Engineer: The target is the molybdopterin synthase sulfur carrier subunit from Verrucomicrobiota: MKVTVKFWSYFRDFTECNETSLEVDDGATLGDLHSAVMEQFPKLAEMNNSTLKAVGVDYQTDDFVLSDGDEISLFPPVQGG

The starting antibody Fv, numbered sequentially along each chain, is: VH: QVQLVQSGAEVKKPGSSVKVSCKASGGTISNLVLSWVRQAPGQGLEWMGWIVPRYGIANYAQKFQGRVIITADESSNTAYMELNSLKSEDTAVYYCAKYAQNEELEEGELPAYWLDIWGQGTMVTVSS VL: DIVLTQTPLSLPVSLGDQASISCRSSQSLLDSLLPNVIHWYLQKPGQSPKLLIYKVSNRASGVPDRFSGSGSGTDFTLKISRVEAEDLGVYFCSQADLDYPVTFGAGTKLELK

A model of the two together, with the target as the first chain:
């Protein structure tokens, strides 16, 4: 199935794009998708922080099962001192 | 707790530049995201830009694009805002401030950001 | 860009009065991936702004419970149940996001009659 991944804030500087399409296996979770994104964009994998993830406009956990055509947004965390 | 300590007041001539520093203490600047905000006398708050010091990424308000440079130096634990081609309208107090983020999200909640710790401000006077 | 409109711009009060400050956004904060939130800052005379309320209704550490925030969409309100002398100053509403310009309302000066 195909999903759209949108990059926000300084993730765009790492990916050099605002969004991308990815193909994932049917029944893939949001966590599976995030792993695939990090493989495609190695600079995101270098980050030490939890990535915040939304499907549509709703925050979801890594266990969330994706559907064909879903739009996922990835937001960088803001670390405190 | 993180504190932000800014450089002292400056008096500048039109056409010159100013570079204001913002030193972090009680934390490491590379763990922060910082904004610069200014306030002209008797006026409201005006956002200038932000920086992610760990990655050296800065974003500027359109009004200041081309005149402002925001940088950070990890070795001195200090961020800087440089404003070029100064005009009398640039007379203001300049603040640095750090972002905070909600750490616990309820189901269906998106992340939010706000400025929780502000520096003491740096008065910059541009006199003709 | 989001424009935040505060009313009133000046709010003269007597100590002990209730006070109410409005912040209205030019766009609904529910219609986008913008955080559905407004924050409030207090700037006392001669001081830097300090966080008062974050995420519409959450009081920052050390902020008394006489301060409350509410609202959604385009309309947000800050209320002070009983004004004290230490509450005098300028109140700013704000939205902040790493993808959009940070915006502030013009400020509301809370001052003695």

Analyst: All structures and binding effects here are computed, not measured.

Engineer: Heavy Leu32 grazes target Gln79 and Gly81, heavy Tyr99 target Val78, and heavy Glu109 target Tyr59. Is the interaction likely to be reinforced by heavy p.Leu32Ile + p.Tyr99Ser + p.Glu109Asp?

Analyst: No, likely left about as is, so the start remains the working design. This candidate has no reliable pose to interpret.

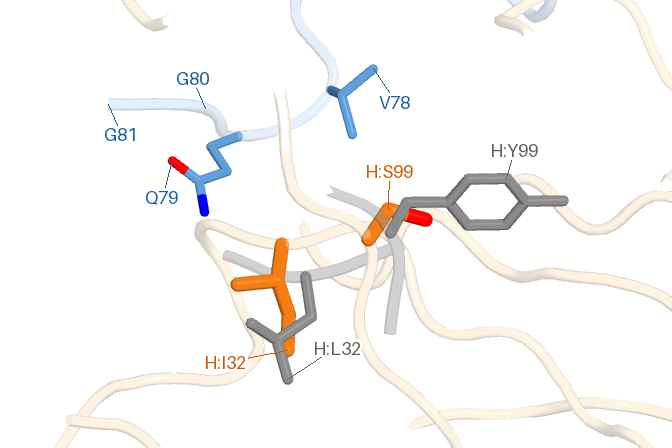
Heavy p.Leu32Ile + p.Tyr99Ser near target Val78 and Gln79, with old side chains gray, new ones orange and target residues blue. Each close-up shows one of several predicted models, with close polar atoms joined by dashes; the text goes by what most predictions agree on, which may be fewer bonds.

Engineer: Heavy Asn31 brushes target Gln79 and Gly80, light Leu33 rests against target Trp8 and Val57, and light Leu34 has no steady contact. Is heavy p.Asn31Tyr + light p.Leu33Ile + p.Leu34Glu likely to gain or lose affinity?

Analyst: Likely to gain, and it becomes the working design. Light Ile33 adds target Phe75, light Glu34 skims target Trp8, and heavy Tyr31 skims target Gln79. Light Leu98 now meets target Trp8, and light Tyr100 hydrogen-bonds to target Ser9. Fuller coverage of the aromatic patch may help, though no edit is isolated.

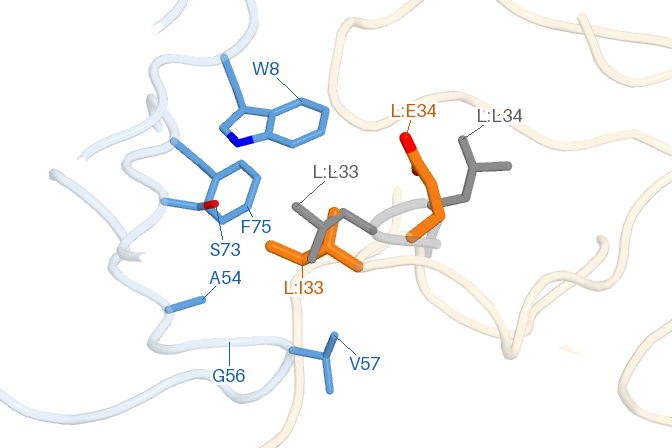
Light p.Leu33Ile + p.Leu34Glu near target Trp8, Val57 and Phe75.

Engineer: Heavy Ala100 barely reaches target Val78 and Gln79. Light Tyr100, besides its hydrogen bond, lies against target Ser9, Tyr10 and Val78. With heavy p.Ala100Ser + light p.Tyr100His, would binding get stronger?

Analyst: No, it is predicted to weaken greatly. No dependable pose emerges, so contacts cannot explain why.

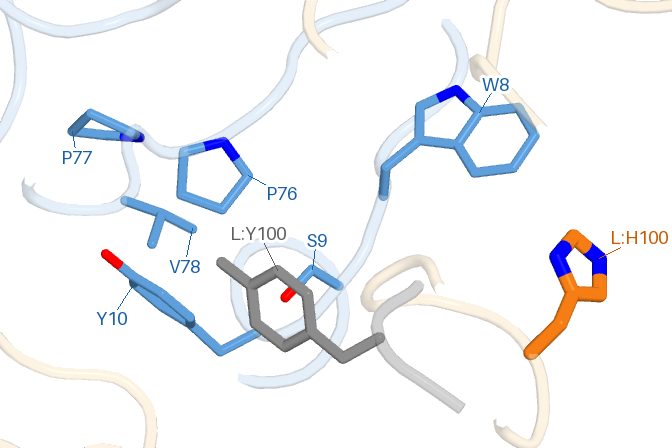
Light p.Tyr100His, overlaid on the earlier pose, near target Ser9, Tyr10 and Val78.

Engineer: Heavy Leu32 and Ala100 both graze target Gln79, while light Leu98 sits against target Trp8 and Phe75. Might heavy p.Leu32Asn + p.Ala100Ser + light p.Leu98Met make a weaker binder?

Analyst: Not weaker; predicted stronger, in fact, and this is the new working design. Heavy Asn32 settles against target Gln79, to which heavy Ser100 and Glu103 now hydrogen-bond. Light Met98 keeps both aromatic neighbors. Small polar side chains plausibly suit the glutamine's amide, but the credit is shared.

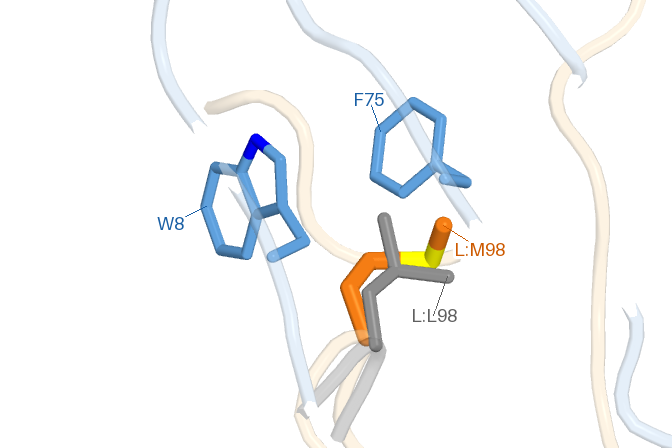
Light p.Leu98Met beside target Trp8 and Phe75.

Engineer: Heavy Val33 contacts target Val78 and shares a backbone hydrogen bond with it. Light Tyr100 still meets target Ser9, Tyr10 and Val78. Does heavy p.Val33Asn + light p.Tyr100His bind less well than the working design?

Analyst: Yes, far less well in the prediction. Without a trustworthy pose, neither edit can be singled out.

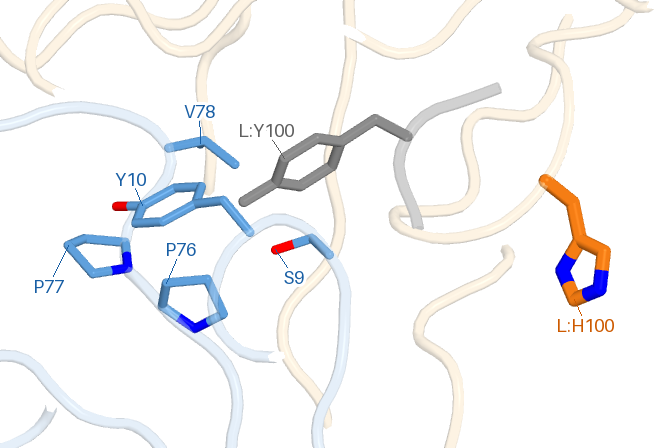
Light p.Tyr100His, overlaid on the earlier pose, beside target Ser9, Tyr10 and Val78.

Engineer: Heavy Ile57 lies against target Tyr10, Asp13 and Phe14. Light Ser32 brushes target Val57, and light Glu34 target Trp8. Tell me whether heavy p.Ile57Trp + light p.Ser32Val + p.Glu34Ile gains or loses affinity.

Analyst: It loses much of its predicted affinity and has no reliable pose. Tryptophan may be too bulky against the target's helix, though the light edits could also matter.

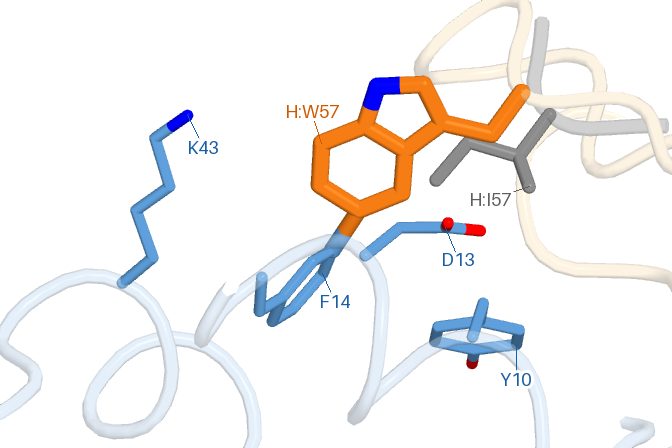
Heavy p.Ile57Trp near target Tyr10, Asp13 and Phe14.

Engineer: Heavy Thr28 has no steady contact, heavy Val33 holds target Val78, and heavy Glu109 grazes target Tyr59. Is the interaction likely to be reinforced by heavy p.Thr28Ile + p.Val33Asn + p.Glu109Asp?

Analyst: No, likely undermined badly. Heavy Ile28 and Asp109 make no lasting contact, and heavy Asn33 touches target Val78 without the backbone bond. Heavy Pro111 gains target Tyr59, but heavy Asn32, Ser100 and Glu103 all release target Gln79. That looser hold on the target's tail may explain the drop, whichever edit causes it.

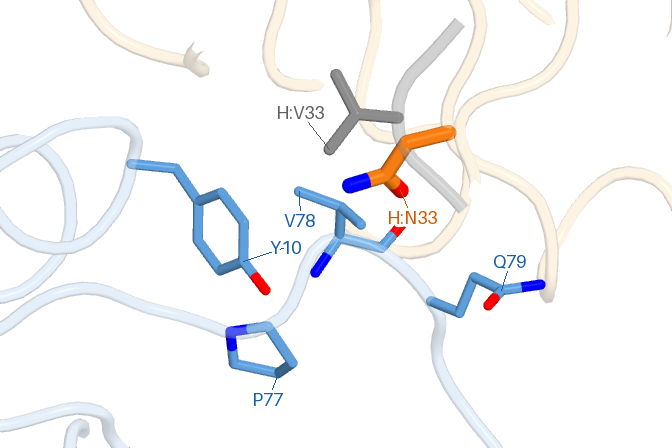
Heavy p.Val33Asn near target Val78 and Gln79.

Engineer: Light Tyr100 hydrogen-bonds to target Ser9 and touches target Tyr10 and Val78, while light Pro101 has no steady partner. Is light p.Tyr100His + p.Pro101Leu likely to gain or lose affinity?

Analyst: Likely to gain, making it the working design. Light His100 keeps the hydrogen bond and target Val78 but leaves target Tyr10. Light Leu101 finds no partner, and light Asp99 leaves target Trp8. These contacts don't explain the gain. Since this histidine fared badly in earlier combinations, replacing the proline may let the loop accommodate it.

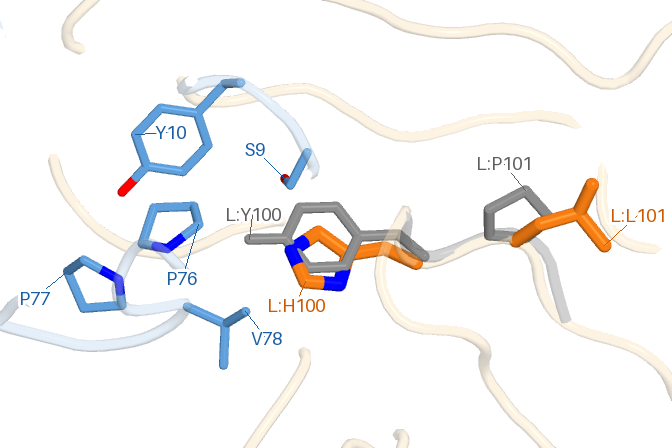
Light p.Tyr100His + p.Pro101Leu near target Ser9, Tyr10 and Val78.

Engineer: Heavy Tyr55 rests on target Phe14 and Met47 and hydrogen-bonds to target Glu46. Light Ser32 skims target Val57. With heavy p.Tyr55Met + light p.Ser32Asn, would binding get stronger?

Analyst: No, it is expected to weaken instead. Heavy Met55 retains only target Phe14, while light Asn32 still skims target Val57. The likely cost is tyrosine's broad ring and its hydroxyl, which can donate a hydrogen bond to the glutamate.

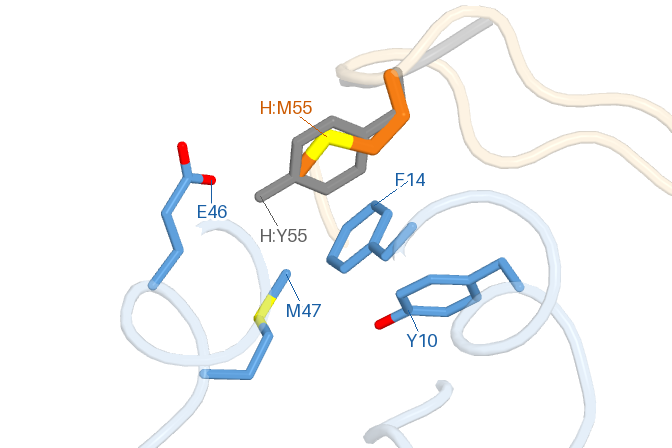
Heavy p.Tyr55Met near target Phe14, Glu46 and Met47.

Engineer: Heavy Val33 holds target Val78, heavy Glu107 brushes target Tyr59 and Gln60, and heavy Glu109 now bonds to target Tyr59 backbone to backbone. Might heavy p.Val33Asn + p.Glu107Gly + p.Glu109Asp make a weaker binder?

Analyst: Not weaker, just about equivalent as modelled, so the working design stays. Heavy Asn33 keeps both the contact and the backbone bond with target Val78, suggesting valine is not essential. Heavy Gly107 loses touch, and heavy Asp109 only grazes target Tyr59. Heavy Tyr31 gains target Gly81, while heavy Pro111 leaves target Phe75.

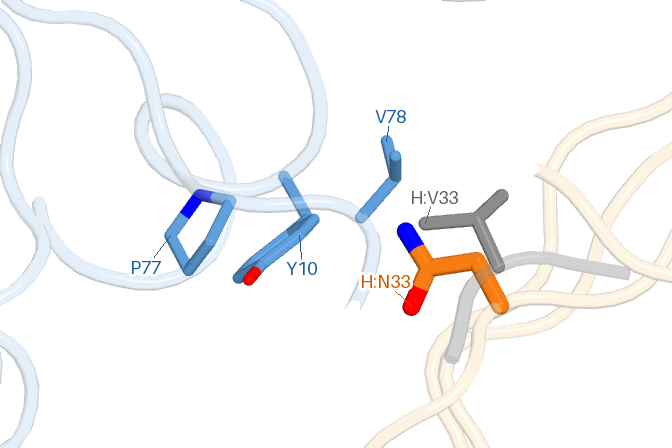
Heavy p.Val33Asn beside target Tyr10, Pro77 and Val78.

Engineer: Heavy Gly108 shares a backbone bond with target Tyr59, and heavy Pro111 nestles against target Leu52 and Phe75. Light Asp99 hydrogen-bonds to target Ser9's backbone and forms a salt bridge with target Arg12. Does heavy p.Gly108Ser + p.Pro111Leu + light p.Asp99Tyr bind less well?

Analyst: Yes, predicted far less well, with no credible pose. Tyrosine cannot replace the salt bridge, and removing glycine and proline may reshape the heavy loop. Any of these could contribute.

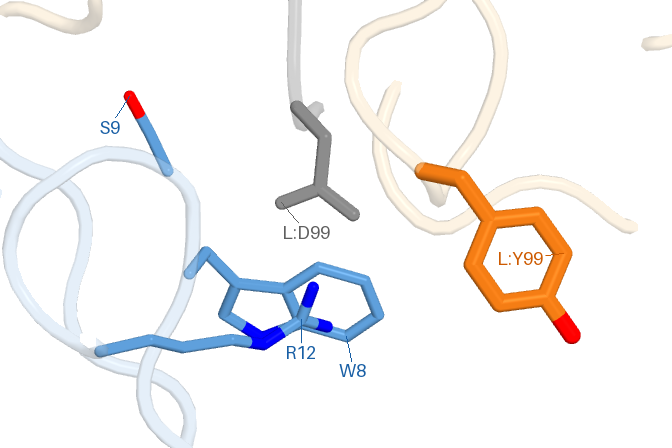
Light p.Asp99Tyr, overlaid on the earlier pose, near target Ser9 and Arg12.

Engineer: Heavy Asn32 hydrogen-bonds to target Gly80's backbone, and heavy Ser100 to target Gln79. Heavy Leu105 lies against target Leu52 and Tyr59. Does heavy p.Asn32Arg + p.Ser100Thr + p.Leu105Arg gain or lose affinity?

Analyst: It loses heavily in the prediction and adopts a different pose. Heavy Arg32 pairs with target Asp58, heavy Arg105 meets target Val57, and heavy Thr100 has no steady contact. Long, charged side chains probably fit the original sites poorly, and the new salt bridge does not appear to compensate.

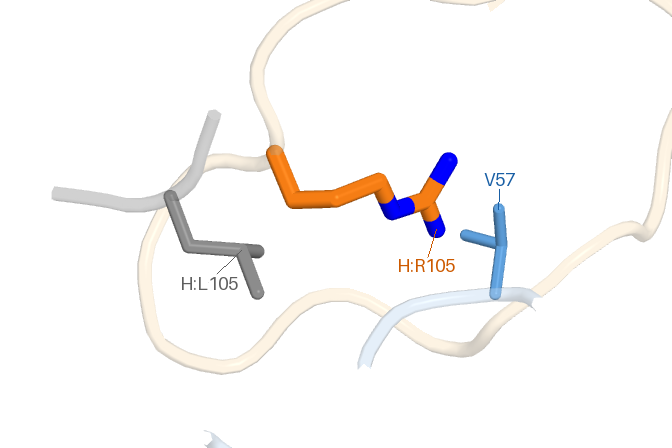
Heavy p.Leu105Arg near target Val57, with the old binder overlaid on the new pose.

Engineer: Light Ile33 contacts target Trp8, Val57 and Phe75, light Met98 shares those aromatics, and light His100 meets target Ser9 and Val78. Is the interaction likely to be reinforced by light p.Ile33Pro + p.Met98Leu + p.His100Tyr?

Analyst: No, likely undermined. Light Leu98 and Tyr100 preserve their predecessors' contacts, but light Pro33 keeps only target Trp8. Light Asp99 regains that tryptophan, while heavy Tyr55 loses its bond to target Glu46. Proline's shorter reach is a plausible cause, though not isolated.

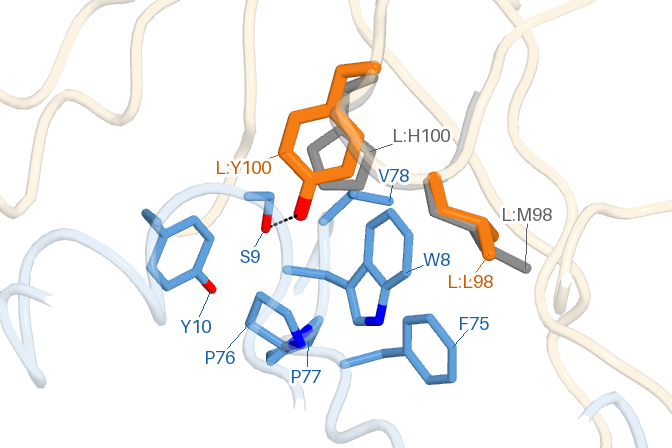
Light p.His100Tyr + p.Met98Leu near target Trp8, Ser9, Phe75 and Val78.

Engineer: Heavy Val33 holds target Val78, and heavy Glu107 skims target Tyr59 and Gln60. Is heavy p.Val33Asn + p.Glu107Gly likely to gain or lose affinity?

Analyst: Likely neither; affinity probably holds, and the working design stays. Heavy Asn33 preserves the backbone bond, which needs no particular side chain, and heavy Gly107 loses touch. Heavy Glu103 releases target Gln79, and heavy Pro111 target Phe75. The similar result with heavy p.Glu109Asp included suggests that edit matters little here.

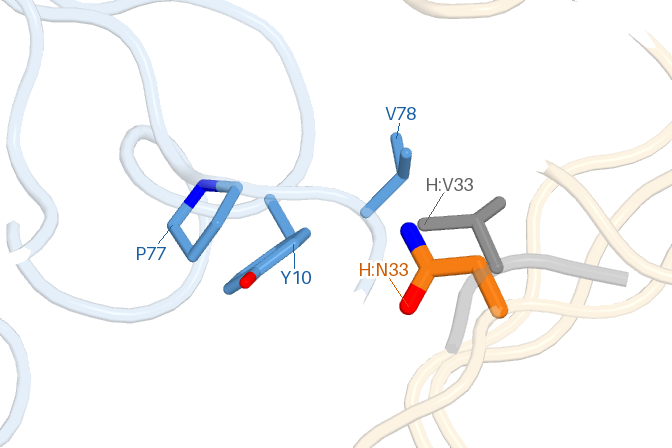
Heavy p.Val33Asn near target Tyr10, Pro77 and Val78.

Engineer: Heavy Asn32 bonds to target Gly80, heavy Tyr55 engages target Phe14, Glu46 and Met47, and heavy Leu110 touches target Val57. With heavy p.Asn32Pro + p.Tyr55Pro + p.Leu110Thr, would binding get stronger?

Analyst: No, it is predicted to weaken sharply. Heavy Pro32 and Thr110 lose contact, and heavy Pro55 keeps only target Phe14. The pose shifts: target Tyr59 trades heavy Leu105 and Gly108 for heavy Pro111 and light Ile33. Proline cannot donate the lost hydrogen bonds and may distort both loops.

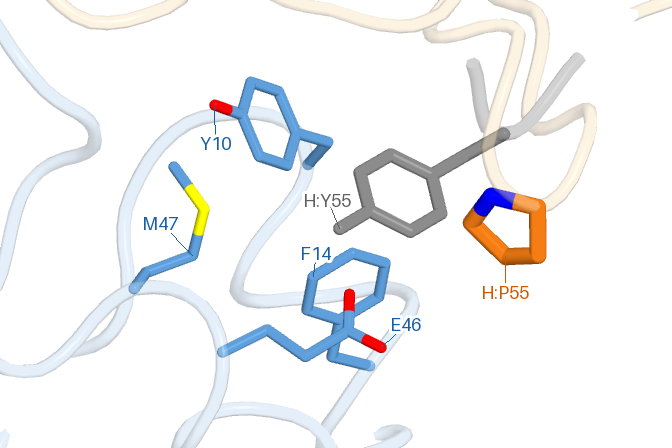
Heavy p.Tyr55Pro near target Phe14, Glu46 and Met47.

Engineer: Which design is best overall?

Analyst: The working design carrying heavy p.Asn31Tyr + p.Leu32Asn + p.Ala100Ser and light p.Leu33Ile + p.Leu34Glu + p.Leu98Met + p.Tyr100His + p.Pro101Leu. Its predicted binding is far better than the start's, with moderate confidence in the interface: VH: QVQLVQSGAEVKKPGSSVKVSCKASGGTISYNVLSWVRQAPGQGLEWMGWIVPRYGIANYAQKFQGRVIITADESSNTAYMELNSLKSEDTAVYYCAKYSQNEELEEGELPAYWLDIWGQGTMVTVSS VL: DIVLTQTPLSLPVSLGDQASISCRSSQSLLDSIEPNVIHWYLQKPGQSPKLLIYKVSNRASGVPDRFSGSGSGTDFTLKISRVEAEDLGVYFCSQADMDHLVTFGAGTKLELK

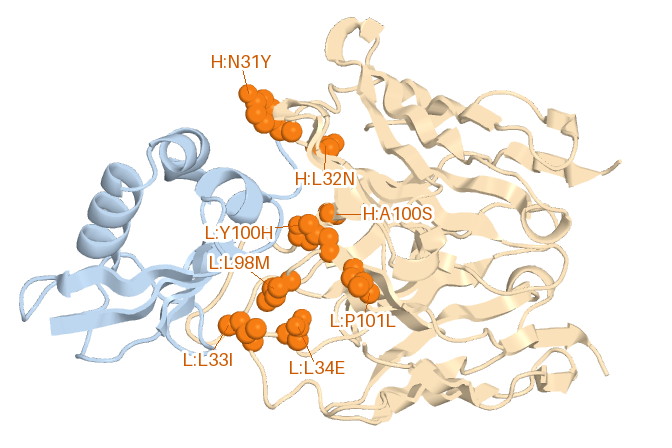
The final complex, with target pale blue, binder pale orange and side chains changed from the start as orange spheres.

Engineer: What does this target want from a binder?

Analyst: The predictions favor hydrophobic side chains at light 33 and 98 against target Trp8 and Phe75, and at heavy 105, 110 and 111 around target Leu52, Val57 and Tyr59. At the target's tail, Val78 to Gly80, they favor small polar residues at heavy 32 and 100, plus backbone bonding from heavy 33. They also favor keeping heavy Tyr55 and Ile57 against target Phe14, light Asp99 opposite target Arg12, and light His100, accompanied by Leu101, beside target Ser9.

They disfavor combinations that put proline at heavy 32, heavy 55 or light 33, arginine at heavy 32 and 105, or large aromatics at heavy 57 or light 99. Every candidate combines edits, so these preferences remain inferences.